Designing a minibinder for a CBS domain-containing protein

The binder covers a mostly helical surface on a CBS domain-containing protein from Bacteroidota, where hydrophobic side chains lie among charged and polar ones. All structures here are computed, and every verdict comes from a prediction about the interface, not from a measured affinity.

Target sequence: MLTVKNVLESKAKPFNTVTPDTLVIDALNLLSSVNLSYLVVMQDQNYQGVFSERDYSRNVILKGRASNSTKVKEVMTTDLPIVGFNDTVEYCMQLMNSHKIRYLLAYDENKSFAGIITIHDLLRQVINNREGIFNSSVAQELINNDESGKIY

Starting binder: SDERRRRFERLTRRLAEMIPQITKYLEETGDADFVKLLTEALIHIFKDEVSEEVIEKLREVLEEAERML

The two are predicted to dock like this:
Amino acid sequence: MLTVKNVLESKAKPFNTVTPDTLVIDALNLLSSVNLSYLVVMQDQNYQGVFSERDYSRNVILKGRASNSTKVKEVMTTDLPIVGFNDTVEYCMQLMNSHKIRYLLAYDENKSFAGIITIHDLLRQVINNREGIFNSSVAQELINNDESGKIY
Amino acid sequence: SDERRRRFERLTRRLAEMIPQITKYLEETGDADFVKLLTEALIHIFKDEVSEEVIEKLREVLEEAERML
């Protein structure tokens, strides 16, 4: 049974970070350059939150804020559910589905921040484990298109 | 925009192609727990990104899986 630890190890790269005082415009430029839909907000190696394009849409654009004068700490998400390394992929999917969320916060056995689990990470794992039943190119296209955020 | 419309149509077609595969998997394996999780996630991700017709087909598969549980 695949776990949070397996998912994080398969991602190959560390998460991309900004500081709480980073301006939203700078965070958006970074998101565009790395083709990801979220950044981890860190202060002195301590997890503070997640800034995503959904945070930008909901908390900056819709509220009439200017991205060149708003800091990520003012609009970031800080209340993601927490999972540990031994939690299963299926449990994480159930949690995301029931709470209608796309991200979980992962901590290791030492209660140190280990990363962010996305619903795309989980879908990729469960589909890949059933290779040969699903057309993997169709499934990968669906997952990759949504995960990228289509930065144009 | 034309890019968003093309994305909508492409995603709708691809998800529609996946549904028969999910149904076949459910019928051949009886793995209703997995099919429930998968279809719930697909609906969660795509309900505003693809046609409602495809979402309703996913809901039908979800209901079938739930009846097997």

The 69-residue minibinder meets this surface with two helices and the loop between them. Its first helix runs along target residues 127 to 146, while its second also reaches the region around target Met93 and Ile119. All residues named with numbers above 69 belong to the target. Each trial makes replacements in the template, the best design so far, and is compared with it.

Trial 1. The variant with glutamine in place of Glu17 shows essentially unchanged predicted binding. Either side chain, on the first helix, only grazes target Val138, so the negative charge seems to matter little here. The starting design remains the template.

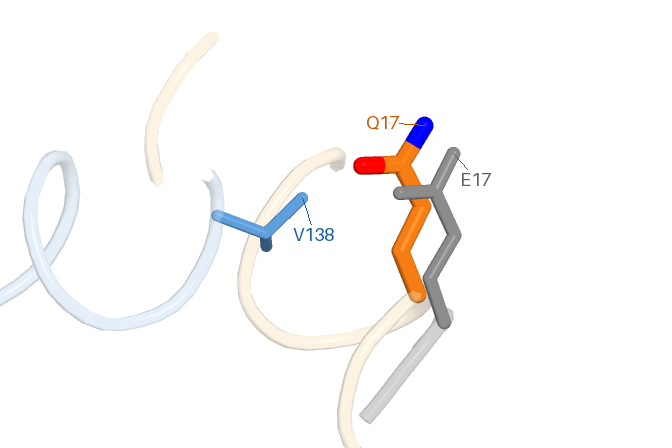
Glutamine (orange) in place of Glu17 (gray), with target Val138 (blue). Only one of the repeated predictions is pictured each time, with dashes for its possible hydrogen bonds; the description keeps to bonds found in a majority of the models.

Trial 2. With methionine in place of Leu37 and leucine in place of Phe46, the design is expected to bind about as strongly. On the second helix, Met37 keeps target Glu90 and Met93 and trades Gln94 for Val126. Leu46 only brushes target Leu142 and Asp146, which the larger ring rests against. Neither replacement is kept.

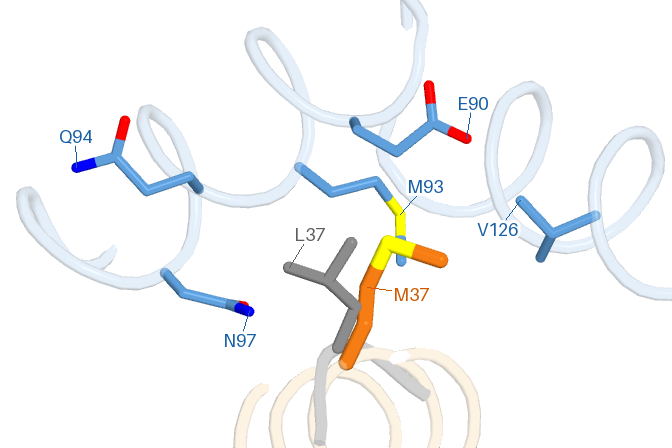
Methionine in place of Leu37, with target Glu90, Met93, Gln94 and Val126.

Trial 3. Tyrosine in place of Phe34, on the second helix, is predicted to favor binding. The ring still lies against target Val126 and Arg130, though it eases off Phe134, and its new hydroxyl forms a hydrogen bond to the backbone of Val126. That bond plausibly anchors the ring while preserving most of its packing. Tyr34 joins the template.

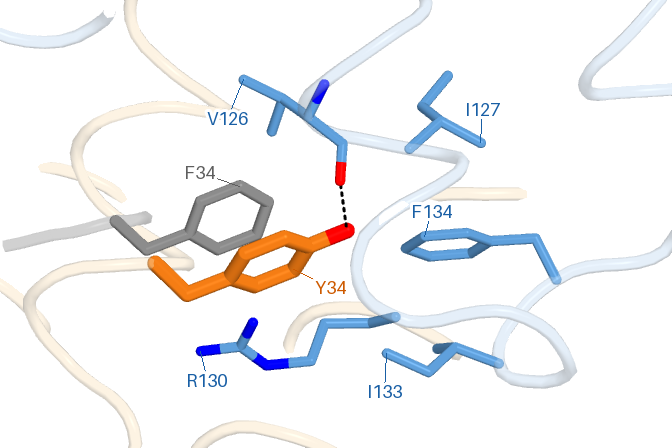
Tyrosine in place of Phe34, with target Val126, Arg130 and Phe134.

Trial 4. The variant with phenylalanine in place of Met18 and glutamate in place of Gln21 shows better predicted binding. Where Met18 meets only target Phe134, Phe18 reaches from the first helix to Val138, Ala139 and Leu142 as well. Glu21 keeps the glutamine's hydrogen bond to the backbone of target Asn135. Fuller coverage of a hydrophobic patch is a plausible cause, although this trial alone cannot separate the replacements. Both are carried forward.

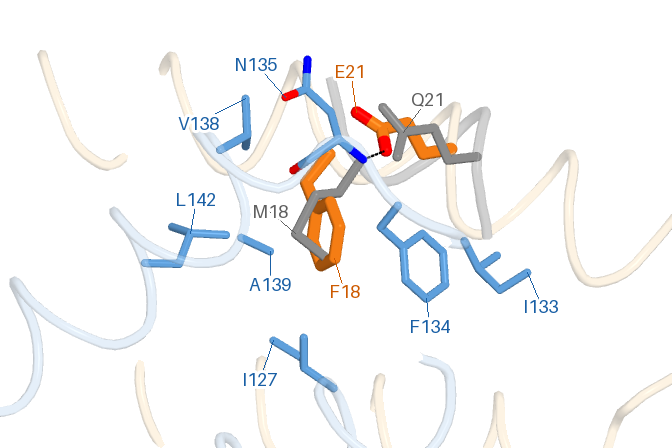
Phenylalanine in place of Met18 and glutamate in place of Gln21, with target Phe134, Asn135, Val138, Ala139 and Leu142.

Trial 5. With glycine in place of Ile22, the design is expected to bind far less strongly, and no reliable bound arrangement emerges. Ile22 hardly reaches target Phe134, so lost contact explains little. Glycine may instead destabilize the first helix or leave a gap in the binder's own packing. Ile22 stays.

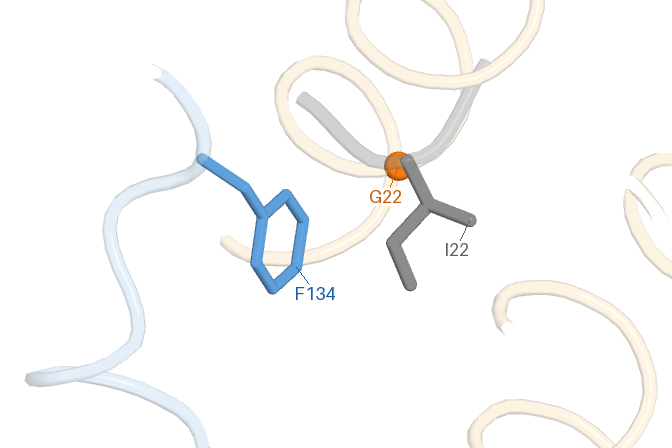
Glycine in place of Ile22, with target Phe134.

Trial 6. Phenylalanine in place of Leu42, on the second helix, is predicted to disfavor binding. The ring keeps the leucine's contact with target Leu123 and adds Leu142, so the contacts do not explain the decline. The extra bulk may fit awkwardly, and the template keeps Leu42.

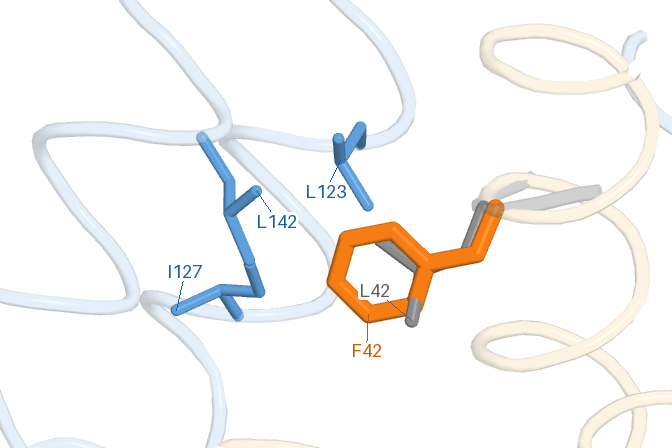
Phenylalanine in place of Leu42, with target Leu123, Ile127 and Leu142.

Trial 7. The variant with valine in place of Tyr34 and glutamine in place of Ile45 shows much poorer predicted binding. Val34 retains target Arg130 but loses Val126, the backbone hydrogen bond and Phe134, which the tyrosine touches in this template. On the same helix, Gln45 gains hydrogen bonds to target His120 and Asp146 but leaves Leu123. Either loss of hydrophobic packing could be responsible, and both replacements are dropped.

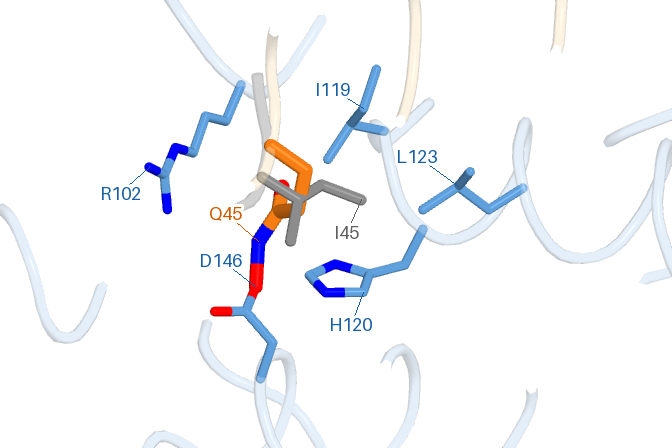
Glutamine in place of Ile45, with target Arg102, Ile119, His120, Leu123 and Asp146.

Trial 8. With glutamine back in place of Glu21, the design is expected to bind about as strongly. Both residues touch target Phe134 and hydrogen-bond to the backbone of Asn135. The charge appears dispensable, which points to Phe18 as the source of the gain in trial 4. The template retains Glu21.

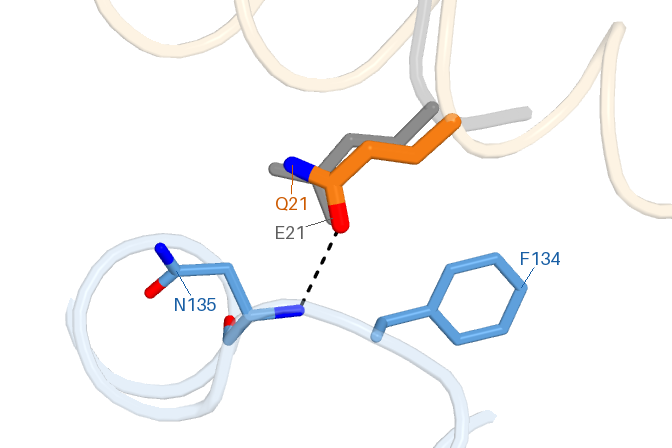
Glutamine in place of Glu21, with target Phe134 and Asn135.

Trial 9. Phenylalanine back in place of Tyr34 is predicted to disfavor binding. The ring still contacts target Val126, Arg130 and Phe134, but it cannot form the hydrogen bond to the Val126 backbone. Together with trial 3, this suggests that the hydroxyl itself is valuable. Tyr34 stays.

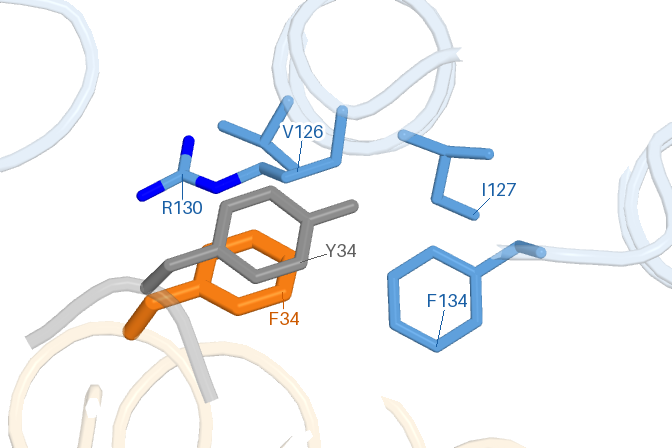
Phenylalanine in place of Tyr34, with target Val126, Arg130 and Phe134.

Trial 10. The variant with isoleucine in place of Asp31 shows much poorer predicted binding and cannot be placed on the target with confidence. Asp31, in the binder's loop, forms a salt bridge with target Arg130. A hydrophobic side chain cannot supply that pairing and may also suit the loop poorly. The replacement is discarded.

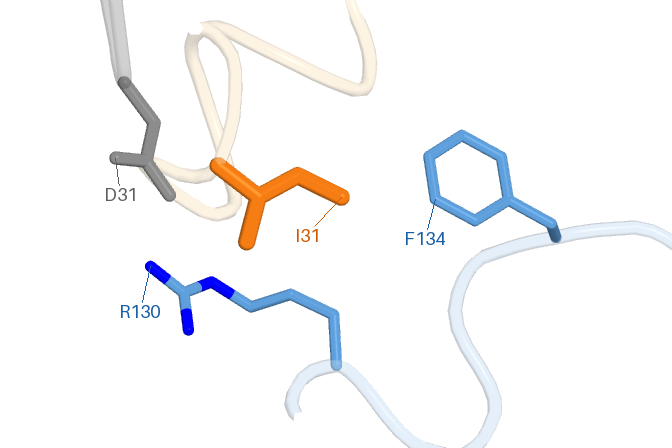
Isoleucine in place of Asp31, laid onto the template's pose, with target Arg130 and Phe134.

Trial 11. With asparagine in place of Asp31, the design is expected to bind far less strongly. Asparagine is nearly the same size as aspartate but neutral, and the salt bridge to target Arg130 gives way to no lasting contact. This closer comparison suggests that the charge is what counts. Asp31 remains.

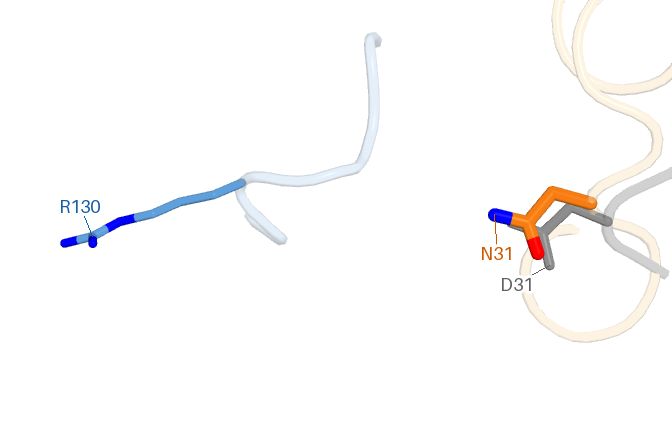
Asparagine in place of Asp31, with target Arg130.

Trial 12. Arginine in place of Phe18 is predicted to disfavor binding strongly, leaving no dependable model of the complex. Phe18 covers target Phe134, Val138, Ala139 and Leu142, all nonpolar. Burying a charge among them, without an acidic partner, is probably costly. The template is unchanged.

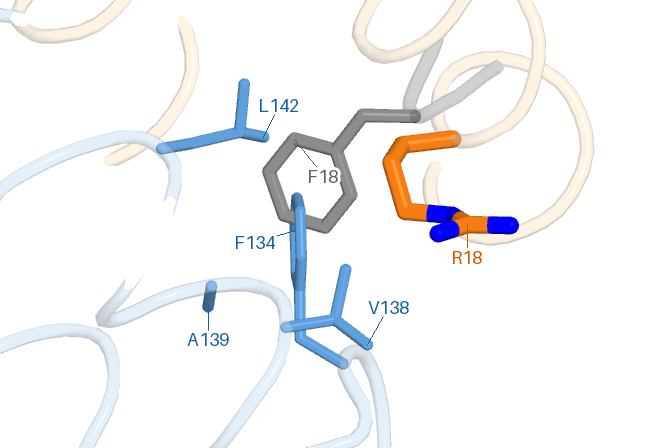
Arginine in place of Phe18, with target Phe134, Val138, Ala139 and Leu142.

Trial 13. The variant with methionine in place of Glu3 and histidine in place of Arg14, both on the first helix, shows poorer predicted binding. Position 3 has no persistent target contact in either form. His14 touches target Glu141 and Leu142 but lacks the arginine's salt bridge to Glu141. That loss is the likelier cause, though it is not tested alone. Neither replacement is kept.

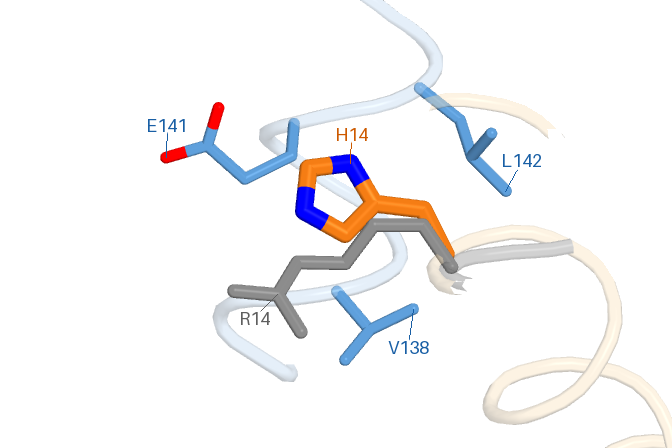
Histidine in place of Arg14, with target Val138, Glu141 and Leu142.

Trial 14. With tryptophan in place of Phe18, the design is expected to bind less strongly. Tryptophan keeps the phenylalanine's partners and adds target Ile127, but binder Glu21 loses its packing against Phe134 and Asn135, and binder Leu38 loses Ile127. The larger ring may crowd its neighbors away from the target. Phe18 stays.

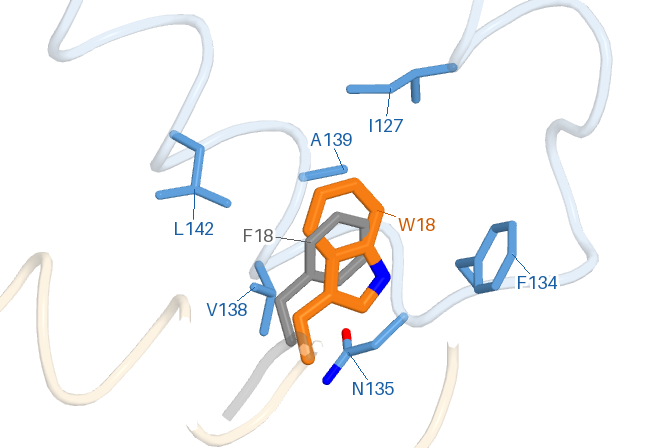
Tryptophan in place of Phe18, with target Ile127, Phe134, Val138, Ala139 and Leu142.

Trial 15. Alanine in place of Glu3, together with leucine in place of Phe18, is predicted to disfavor binding. Ala3 just grazes target Ile151, while Leu18 only skims the hydrophobic patch that phenylalanine covers. Leucine is probably too small for it, although an effect from position 3 cannot be excluded. Both replacements are dropped.

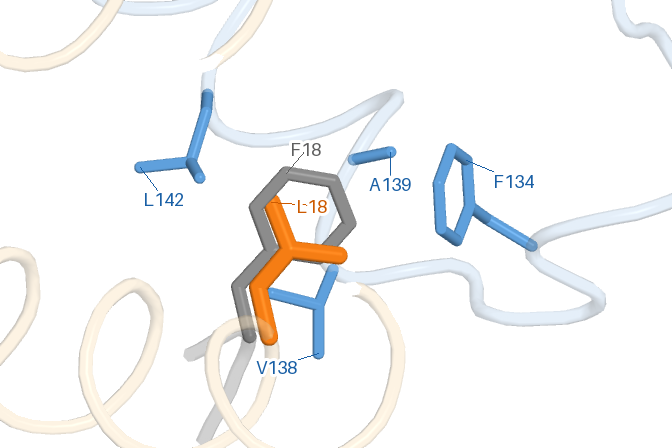
Leucine in place of Phe18, with target Phe134, Val138, Ala139 and Leu142.

Trial 16. The variant with tyrosine in place of Leu37 shows much poorer predicted binding. Leucine sits against target Val89, Met93 and Val126. Tyrosine keeps Met93 and hydrogen-bonds to Glu90 but loses both valines. The polar bond apparently cannot repay the lost hydrophobic fit, whereas the flexible methionine of trial 2 does reach Val126. Leu37 remains.

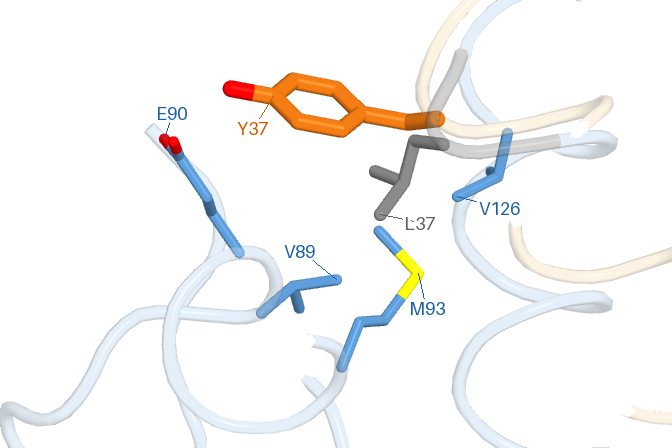
Tyrosine in place of Leu37, with target Val89, Glu90, Met93 and Val126.

Trial 17. With isoleucine in place of Ala41, the design is expected to bind far more strongly. From the second helix, alanine reaches only target Met93 and Leu123. Isoleucine keeps these and adds Ile119, Leu122 and Val126, apparently filling a hydrophobic hollow that a methyl group leaves partly empty. Ile41 enters the template.

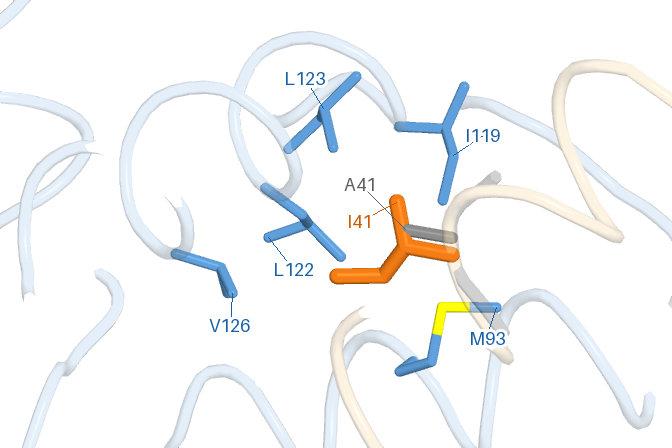
Isoleucine in place of Ala41, with target Met93, Ile119, Leu122, Leu123 and Val126.

Trial 18. Lysine in place of Glu17, together with glutamate in place of Leu38, is predicted to disfavor binding strongly, and the binder's placement becomes uncertain. Glu17 is peripheral and tolerates glutamine in trial 1, whereas Leu38, on the second helix, rests on target Val126 and Phe134. A charge in that nonpolar setting is the likelier problem, though neither replacement is tested alone. The template stands.

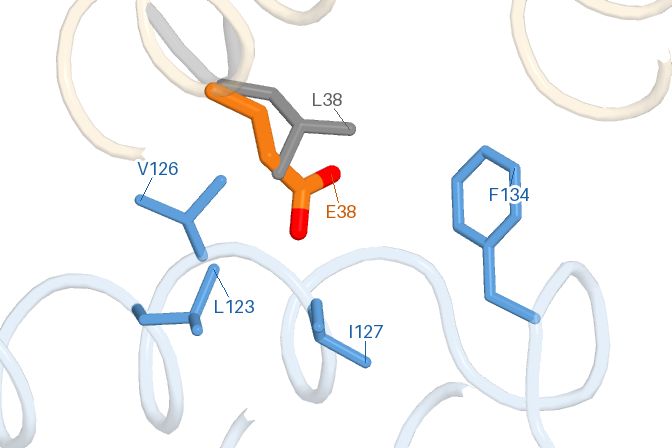
Glutamate in place of Leu38, laid onto the template's pose, with target Leu123, Val126, Ile127 and Phe134.

Trial 19. The variant with phenylalanine in place of Tyr34 and tryptophan in place of Ile41 shows poorer predicted binding. Phe34 lacks the backbone hydrogen bond, and Trp41 gains target Met96 and Asn97 while leaving Val126. The salt bridge from binder Asp31 to target Arg130 also disappears. Because Phe34 alone is a setback in trial 9, the tryptophan's share is unclear. Neither is kept.

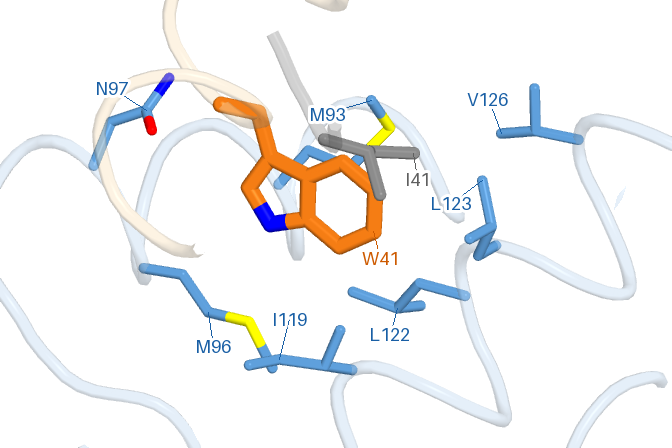
Tryptophan in place of Ile41, with target Met93, Met96, Asn97, Ile119, Leu122, Leu123 and Val126.

The best design overall is the template from trial 17, which carries Phe18, Glu21, Tyr34 and Ile41. It is predicted to bind far better than the starting design, and its interface is modelled with confidence.

Final binder: SDERRRRFERLTRRLAEFIPEITKYLEETGDADYVKLLTEILIHIFKDEVSEEVIEKLREVLEEAERML

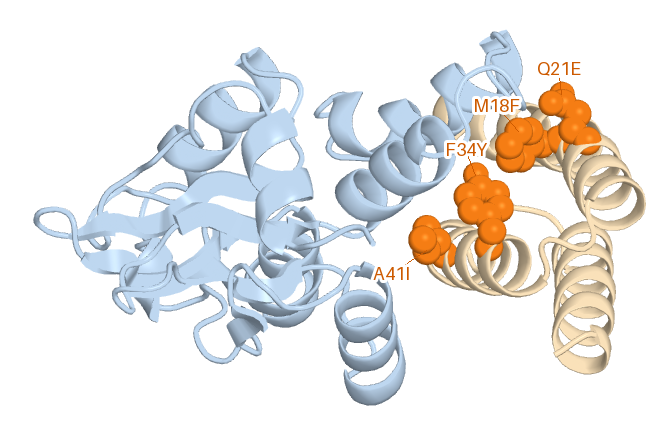
The final complex, with the target in pale blue, the binder in pale orange and the side chains that differ from the start as orange spheres.

Against this target, the predictions favor hydrophobic side chains sized to their sites. Binder position 41 does best with isoleucine, set among target Met93, Ile119, Leu122, Leu123 and Val126. Position 18 does best with phenylalanine, spanning target Phe134, Val138, Ala139 and Leu142. Binder Leu37, Leu38, Leu42 and Ile45 extend this nonpolar face.

Among polar contacts, the predictions favor a negative charge at position 31 for target Arg130, a tyrosine at 34 for the backbone of target Val126 and, less certainly, an arginine at 14 for target Glu141. Positions 17 and 21 accept either glutamate or glutamine. The choices to avoid are a neutral residue at 31, glycine at 22, tryptophan at 18, bulky rings at 37 and 42, and a charge on the hydrophobic face at 18 or, probably, 38.